The starting design is a 91-residue minibinder modelled against a DNA-directed RNA polymerase sigma-70 factor from Bacillota, of which the sequence shown may be one domain. All structures and binding effects described here are predictions, and none has been measured.

Target: MEEVIQREKDLVYRLAFSQCHQKDQADDIFQNVMYRYMKRKPVFESLEHEKAWFIRVTLNCSKTSLKSFWHNKVDEIDEQTYIFEKQEIDLTPYLNKLSKKYNVVLYLFYYEGYSTKEMAELLHIKENNVRVLLNRARNQLRKEIEADEK

Starting design: MRDYGFSEEERRRLDRAVERLFRRAHEENGRREGLTPRQWRRRVASDPELRRRAAEQLYFLIWLFGPGPPSPVLDRLAERLLDAIARRAAA

Predicted complex (target, then binder):
Amino acid sequence: MEEVIQREKDLVYRLAFSQCHQKDQADDIFQNVMYRYMKRKPVFESLEHEKAWFIRVTLNCSKTSLKSFWHNKVDEIDEQTYIFEKQEIDLTPYLNKLSKKYNVVLYLFYYEGYSTKEMAELLHIKENNVRVLLNRARNQLRKEIEADEK
Amino acid sequence: MRDYGFSEEERRRLDRAVERLFRRAHEENGRREGLTPRQWRRRVASDPELRRRAAEQLYFLIWLFGPGPPSPVLDRLAERLLDAIARRAAA
Repeated sequence: MEEVIQREKDLVYRLAFSQCHQKDQADDIFQNVMYRYMKRKPVFESLEHEKAWFIRVTLNCSKTSLKSFWHNKVDEIDEQTYIFEKQEIDLTPYLNKLSKKYNVVLYLFYYEGYSTKEMAELLHIKENNVRVLLNRARNQLRKEIEADEK
Repeated sequence: MRDYGFSEEERRRLDRAVERLFRRAHEENGRREGLTPRQWRRRVASDPELRRRAAEQLYFLIWLFGPGPPSPVLDRLAERLLDAIARRAAA
């Protein structure tokens, strides 16, 4: 149990922060995720199963419905999001300019390495929709980088 | 490596582009960037994990800008990435 927490704590915190953009709220989400883990005491079949479980619980604890996540208007808060963990190229300033949905798909695809099929299952949307969102998120991220780099 | 949705031909071009970027960083004169490329060659080439980390970030950047014509922005970002990795390896 302690080993699982140590292994997954950084992922949970980063994802929680990406959902709320405030340290206090991210701490609350983190504590709720760990409480559910300790209470439920799930048995994981693999490290991939463990990671997916923590991602799903973190998204649920953020009070953001995965279904409503894709129906949220752009007019909701354009929130600051991910810290890429110690990447040599810091894309965080550009990612913070993207909508929450574009941010999550880029995070899951690039940082966590999920396939589009796996992302579809995790996010409860069709795989083709994941591909469309990834393409849109990619195009928007490129535009933000190009605008800054001139 | 992730499935970026590239065709087999596009993937081969990307693999060659990544290898050219590694070769360029390896071969660049150590006098201006000499501390970086020379130390990078020694450490990244002999460290499979650091090489894999560099390749993954390069593939993402290339995916981000697409397989089309060269982008000066992509080239600058790739150079910064390789320099940062070399500095990290030197520390």

The binder meets the target mainly through its third and fourth helices. On helix 3, Phe60, Trp63, Leu64 and Phe65 lie against a helical target surface that includes Leu91, Leu106, Phe109, Tyr110, Leu134, Arg138, Leu141 and Arg142. Binder Arg53, Gln57 and Arg88 gather around Glu88 in a target loop, while binder Arg76 and Arg80 pair with target Glu149. Near the binder's N-terminus, Arg2 and Tyr4 reach target Tyr110 and Phe109, respectively.

Each mutant is made from, and compared with, the template, meaning the best design so far.

## Mutant 1: Glu56

The edit puts phenylalanine in place of Glu56, a helix 3 residue that only grazes target Tyr110. For the binder carrying it, the predicted association with the target is strongly disfavored relative to the template. No reliable bound arrangement emerges. The glutamate's marginal contact does not explain so large a loss, although a bulky nonpolar ring may be hard to accommodate here.

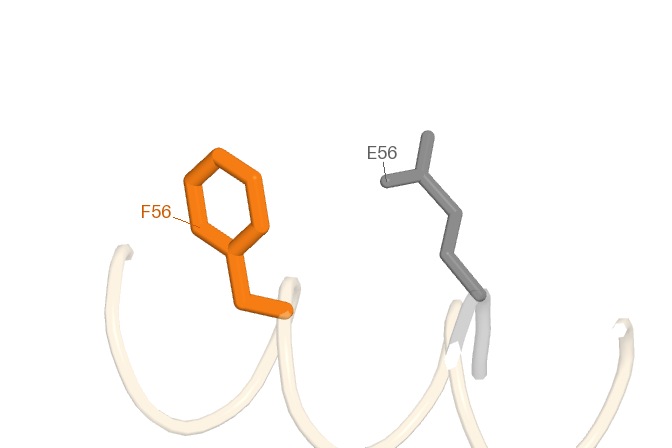
Phenylalanine (orange) in place of Glu56 (gray), overlaid on the template's pose, with no target residue (blue in other close-ups) near enough to be drawn. Each close-up shows one of several predicted models, with close polar atoms joined by dashes; only those that persist from model to model count as bonds in the text.

## Mutant 2: Phe65

This mutant has leucine in place of Phe65, whose ring rests against target Arg142 and Glu146 from helix 3. The computed effect on binding is detrimental. The mutant cannot be placed on the target with confidence. Leucine remains hydrophobic, but it probably covers the carbon portions of those long, charged side chains less well than a flat ring does.

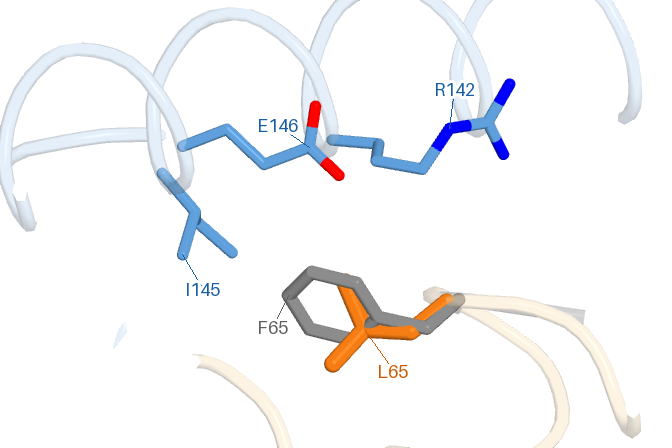
Leucine in place of Phe65, with target Arg142, Ile145 and Glu146.

## Mutant 3: Trp63

Phenylalanine goes in place of Trp63, which extends from helix 3 to target Leu106, Phe109, Leu134 and Arg138. Carrying this edit, the binder is predicted to form a far weaker interaction than the template does. Its position on the target becomes uncertain. Aromatic character alone appears insufficient, and the larger indole of tryptophan may be needed to span this patch.

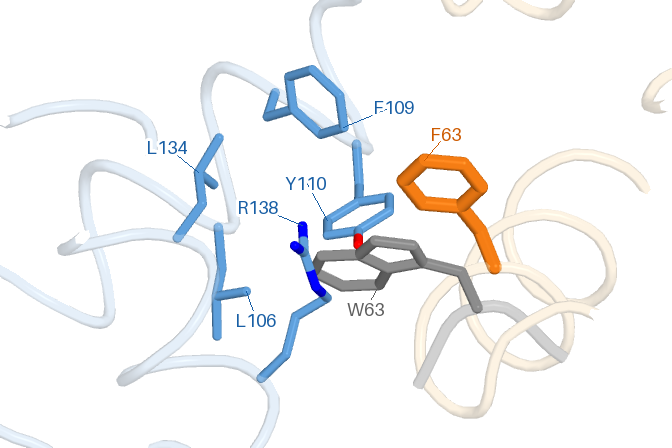
Phenylalanine in place of Trp63, with target Leu106, Phe109, Tyr110, Leu134 and Arg138.

## Mutant 4: Arg53

The edit is asparagine in place of Arg53 on helix 3. The arginine hydrogen-bonds to the backbone of target Lys86 and lies along target Glu88, forming a salt bridge with it. With asparagine, the modelled complex seems about as tightly bound, and the template is kept.

The shorter, neutral side chain only brushes Glu88. The lost interactions apparently contribute little, perhaps because water competes for them and other binder residues already engage that glutamate.

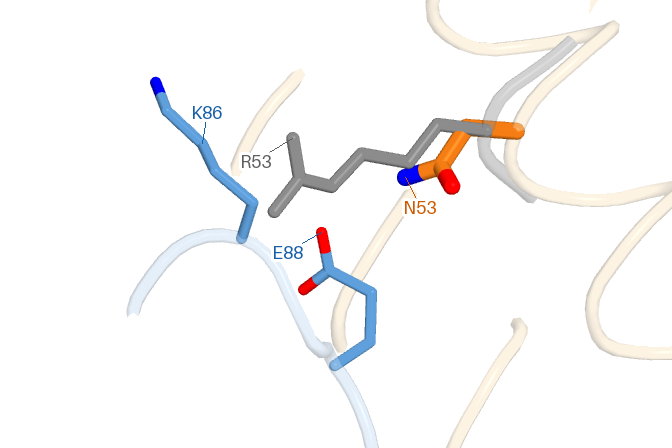
Asparagine in place of Arg53, with target Lys86 and Glu88.

## Mutant 5: Leu64

Here tyrosine stands in place of Leu64 on helix 3. The leucine nestles among target Arg138, Leu141 and Arg142, and its backbone hydrogen-bonds to Arg142. For this mutant, the computed association is heavily disfavored relative to the template. No dependable binding geometry is found. A long, rigid ring with a polar tip plausibly fits poorly in a space that suits leucine.

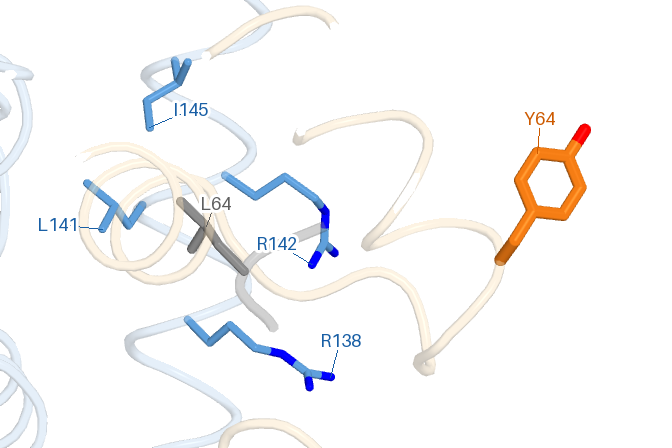
Tyrosine in place of Leu64, overlaid on the template's pose, with target Arg138, Leu141, Arg142 and Ile145.

## Mutant 6: Leu64

This edit puts aspartate in place of Leu64, at the same site beside target Arg138, Leu141 and Arg142. Its predicted effect on binding is severely detrimental, and the bound arrangement is again unresolved. Although the arginines might seem to invite a negative charge, the site probably rewards nonpolar contact with their carbon chains and with Leu141. Burying a carboxylate there would also require stripping away its water.

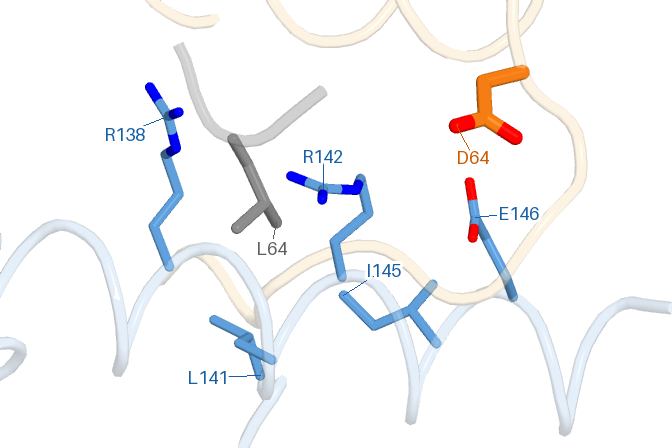
Aspartate in place of Leu64, overlaid on the template's pose, with target Arg138, Leu141, Arg142, Ile145 and Glu146.

## Mutant 7: Trp40

The mutant carries tyrosine in place of Trp40, a helix 2 residue with no persistent target contact. With this edit, the binder forms an interaction predicted to be stronger than that of the template, so Tyr40 is carried forward.

The tyrosine makes no lasting contact either, but binder Gln57 gains a hydrogen bond to the backbone of target Ile89. An indirect adjustment in how the binder folds or sits is possible, though the contacts do not establish a cause.

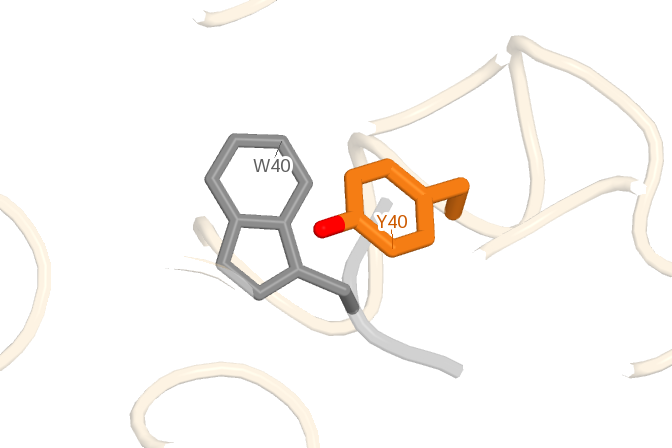
Tyrosine in place of Trp40, with the earlier binder overlaid on the new pose and no target residue near enough to be drawn.

## Mutant 8: Arg88

Phenylalanine is introduced in place of binder Arg88, which lies against target Glu88 from helix 4 and forms a salt bridge with it. With this edit, the modelled complex seems much more loosely bound.

The ring contacts target Gln87 instead, and the salt bridge is gone. Binder Ile85 also loses its packing against target Glu88, as does binder Arg2 against target Tyr110. This charge pair may help seat the whole binder, which would distinguish it from the dispensable one made by Arg53.

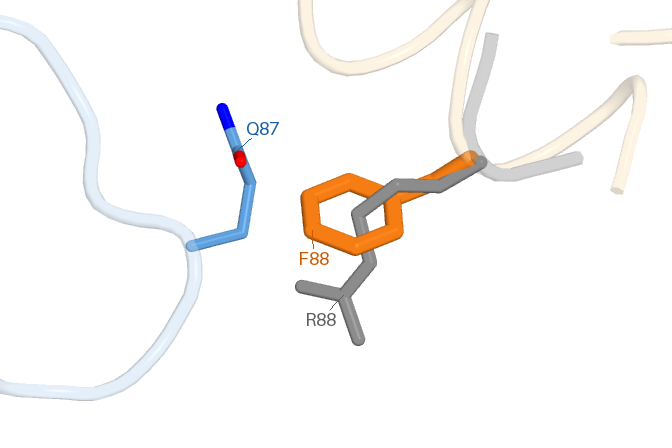
Phenylalanine in place of Arg88, with target Gln87 and the earlier binder overlaid on the new pose.

## Mutant 9: Asp47

The edit is asparagine in place of Asp47, in a binder loop position that makes no sustained contact with the target. For the binder carrying it, the predicted association is favored over the template, and Asn47 joins Tyr40 in the new template.

Asparagine likewise has no stable partner on the target, so contacts do not explain the gain. Removing a negative charge while keeping a similar shape may suit the loop or the longer-range electrostatics.

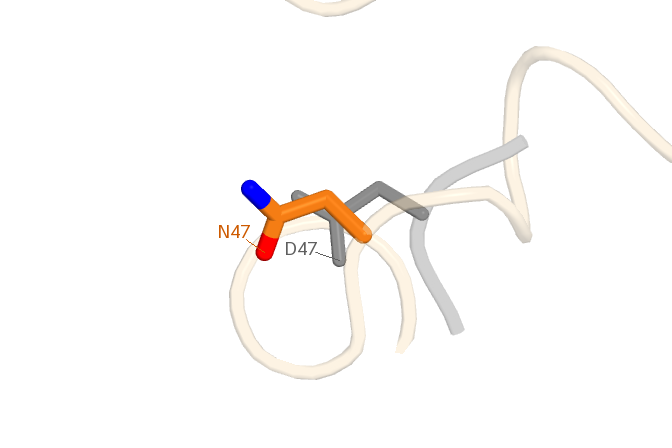
Asparagine in place of Asp47, with no target residue near enough to be drawn.

## Mutant 10: Phe60

This mutant has valine in place of Phe60, which reaches from helix 3 to target Leu91, Tyr110 and Leu141. The computed effect on binding is strongly detrimental.

Valine retains only the Tyr110 contact, and added packing between binder Leu81 and target Glu88 does not compensate. The short side chain probably leaves a hydrophobic pocket underfilled.

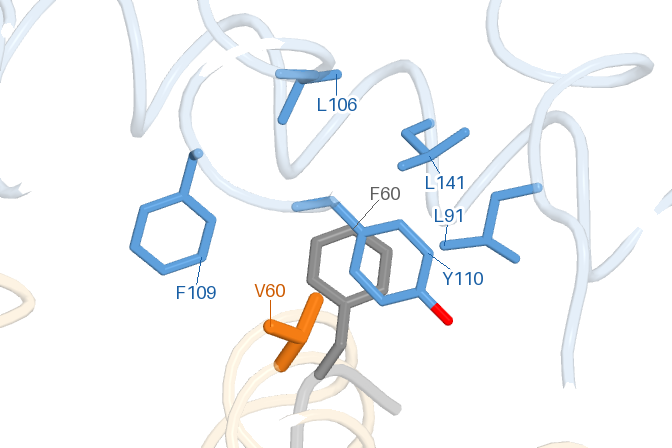
Valine in place of Phe60, with target Leu91, Leu106, Phe109, Tyr110 and Leu141.

## Mutant 11: Trp63

Phenylalanine in place of Trp63 is now tested on the template containing Tyr40 and Asn47. Here the tryptophan contacts target Leu106, Phe109, Leu134 and Arg138, and its backbone also hydrogen-bonds to Arg138. Carrying the edit, the binder is expected to interact far more weakly than the template. As in mutant 3, no trustworthy placement results, suggesting that the retained edits do not relieve the need for the larger ring.

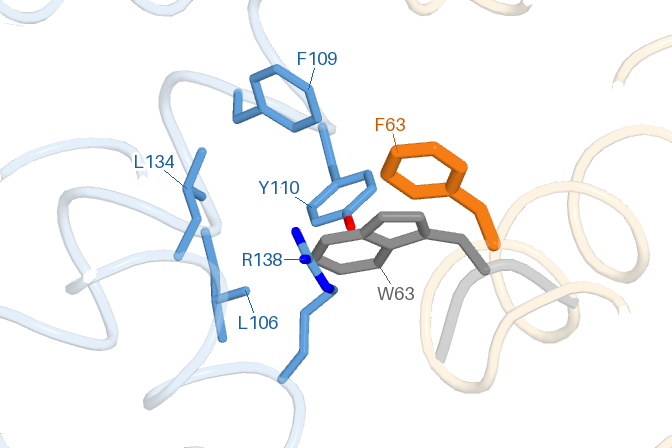
Phenylalanine in place of Trp63, among target Leu106, Phe109, Tyr110, Leu134 and Arg138.

## Mutant 12: Leu77

Proline goes in place of Leu77, a helix 4 residue in only glancing contact with target Ile89, Ile145 and Glu149. With proline, the predicted complex seems far more loosely bound and has no well-defined geometry.

Proline lacks the backbone amide hydrogen that a helix uses for hydrogen bonding. It probably distorts helix 4, which presents binder Arg76 and Arg80 to target Glu149.

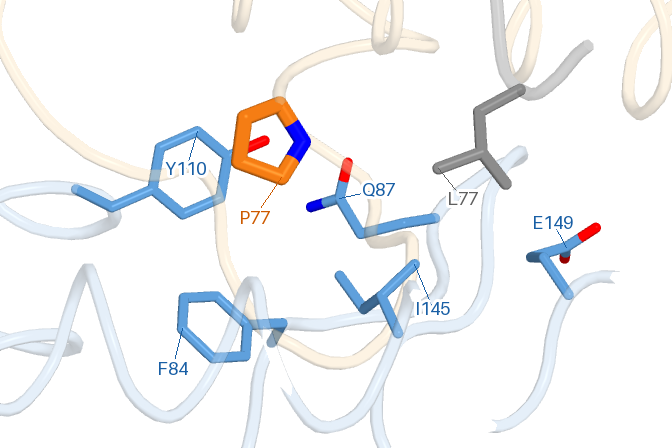
Proline in place of Leu77, overlaid on the template's pose, with target Phe84, Gln87, Tyr110, Ile145 and Glu149.

## Mutant 13: Trp63

The edit puts glutamate in place of Trp63, the helix 3 residue covering target Leu106, Phe109, Leu134 and Arg138. For this binder, the modelled association is greatly disfavored relative to the template.

Glutamate touches target Tyr110 instead of the tryptophan's partners and forms no salt bridge with Arg138. Binder Arg2 loses its hydrogen bond and packing with Tyr110, while binder Leu81 gains contact with target Glu88. Together with the phenylalanine mutants, this suggests that the site needs a broad, largely nonpolar surface.

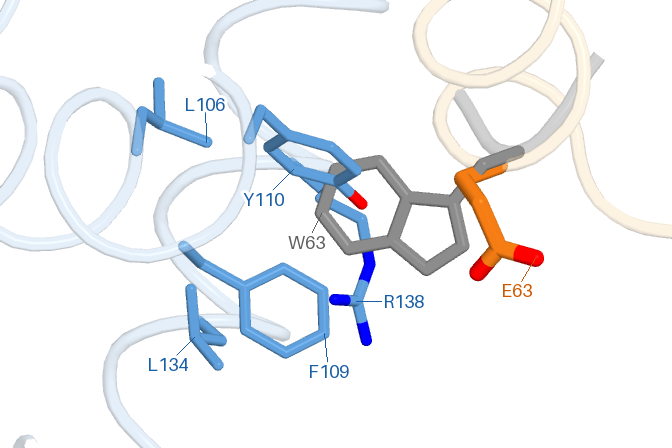
Glutamate in place of Trp63, with target Leu106, Phe109, Tyr110, Leu134 and Arg138.

## Mutant 14: Val73

This mutant carries leucine in place of Val73, which sits on helix 4 against target Glu146 and Glu149. The predicted effect on binding is highly detrimental.

Leucine touches the same glutamates, so the contacts leave the loss unexplained. One possibility is that its extra length hinders the close approach of helix 4.

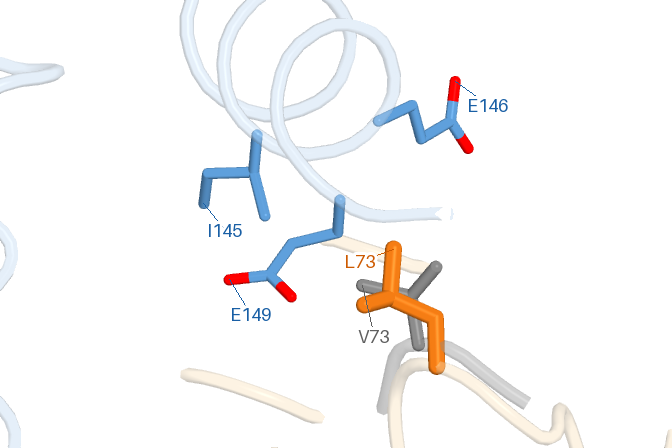
Leucine in place of Val73, with target Ile145, Glu146 and Glu149.

## Mutant 15: Phe60

Tyrosine in place of Phe60 adds a hydroxyl to the ring lying among target Leu91, Tyr110 and Leu141. Carrying it, the binder forms a computed interaction far weaker than that of the template.

No reliable bound structure is obtained. The hydroxyl may crowd the pocket or be buried without a hydrogen-bonding partner. Taken with the valine result, this points to a site selective for both size and nonpolar character.

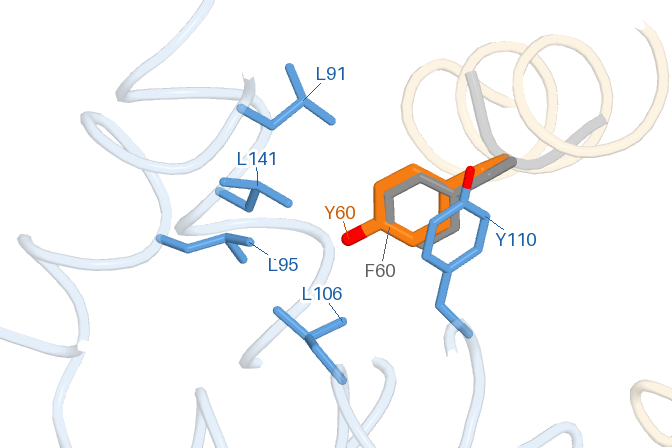
Tyrosine in place of Phe60, with target Leu91, Leu95, Leu106, Tyr110 and Leu141.

## Mutant 16: Ala45

The edit is methionine in place of Ala45, a helix 2 residue without a consistent target contact. With methionine, the modelled complex seems more tightly bound, and Met45 is added to the template.

The new side chain does not steadily engage the target either. Elsewhere, binder Arg2 gains packing against target Phe109, and binder Leu81 against target Glu88. The benefit is presumably indirect, perhaps through packing within the binder.

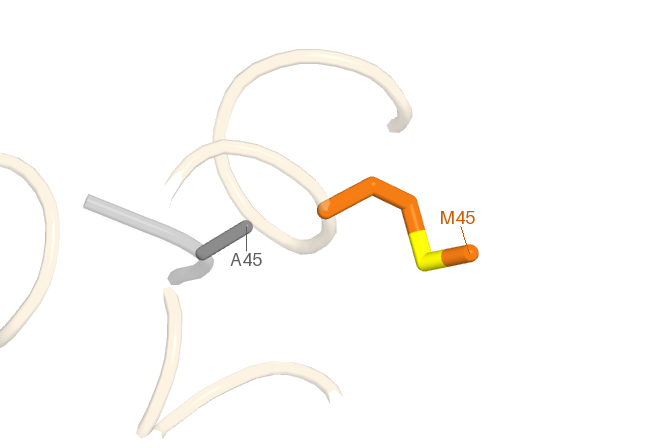
Methionine in place of Ala45, with no target residue near enough to be drawn.

## Mutant 17: Leu64

This mutant has phenylalanine in place of Leu64, which now rests against target Arg138 and Leu141 while its backbone hydrogen-bonds to target Arg142. For the binder carrying it, the predicted association is strongly disfavored relative to the template.

Its placement on the target is uncertain. Since phenylalanine is nonpolar, the earlier loss with tyrosine is unlikely to stem from the hydroxyl alone. The site appears to prefer the size and branched shape of leucine.

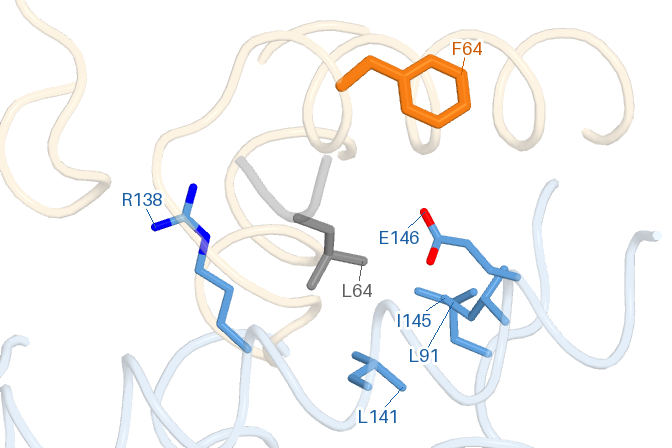
Phenylalanine in place of Leu64, overlaid on the template's pose, with target Leu91, Arg138, Leu141, Ile145 and Glu146.

## The resulting design

The best design overall is mutant 16, with tyrosine in place of Trp40, methionine in place of Ala45 and asparagine in place of Asp47. It is predicted to bind far better than the starting design, and its interface is modelled with confidence.

Final design: MRDYGFSEEERRRLDRAVERLFRRAHEENGRREGLTPRQYRRRVMSNPELRRRAAEQLYFLIWLFGPGPPSPVLDRLAERLLDAIARRAAA

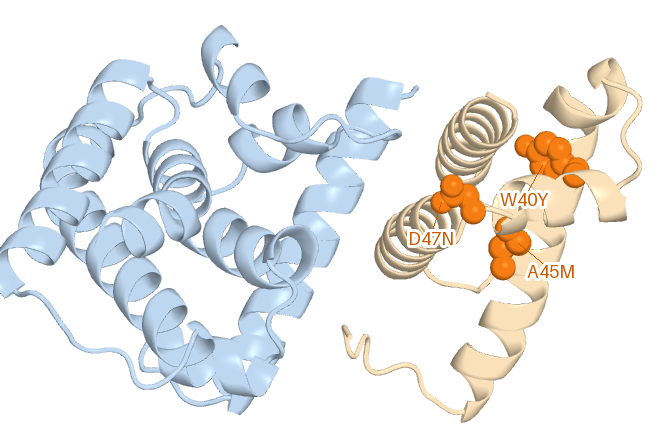
The final complex, with the target in pale blue, the binder in pale orange and the side chains that differ from the start as orange spheres.

## What the predictions favor

The predictions favor a closely fitted hydrophobic face on binder helix 3. Position 60 suits phenylalanine, set among target Leu91, Tyr110 and Leu141. Position 63 suits tryptophan, spanning target Leu106, Phe109, Leu134 and Arg138. Position 64 suits leucine against target Arg138 and Leu141. Position 65 prefers phenylalanine to leucine beside target Arg142, Ile145 and Glu146, although the predicted penalty there is smaller.

On helix 4, the favored residues are a compact valine at 73 and an arginine at 88 to pair with target Glu88. Binder Arg53 pairs with the same glutamate but can give way to asparagine, so a salt bridge in a model is not necessarily important. Binder Arg2, Gln57, Arg76 and Arg80 supply further polar contacts whose value is untested. All the predicted gains arise at positions 40, 45 and 47, which lack steady target contacts, making helix 2 and the adjoining loop reasonable places to explore.

The predictions argue against shrinking Phe60 or Trp63, adding a hydroxyl to Phe60, lengthening Val73 to leucine, or placing aromatic rings at binder positions 56, 64 or 88. They also disfavor proline within helix 4 and acidic side chains at 63 or 64, even with target arginines close by.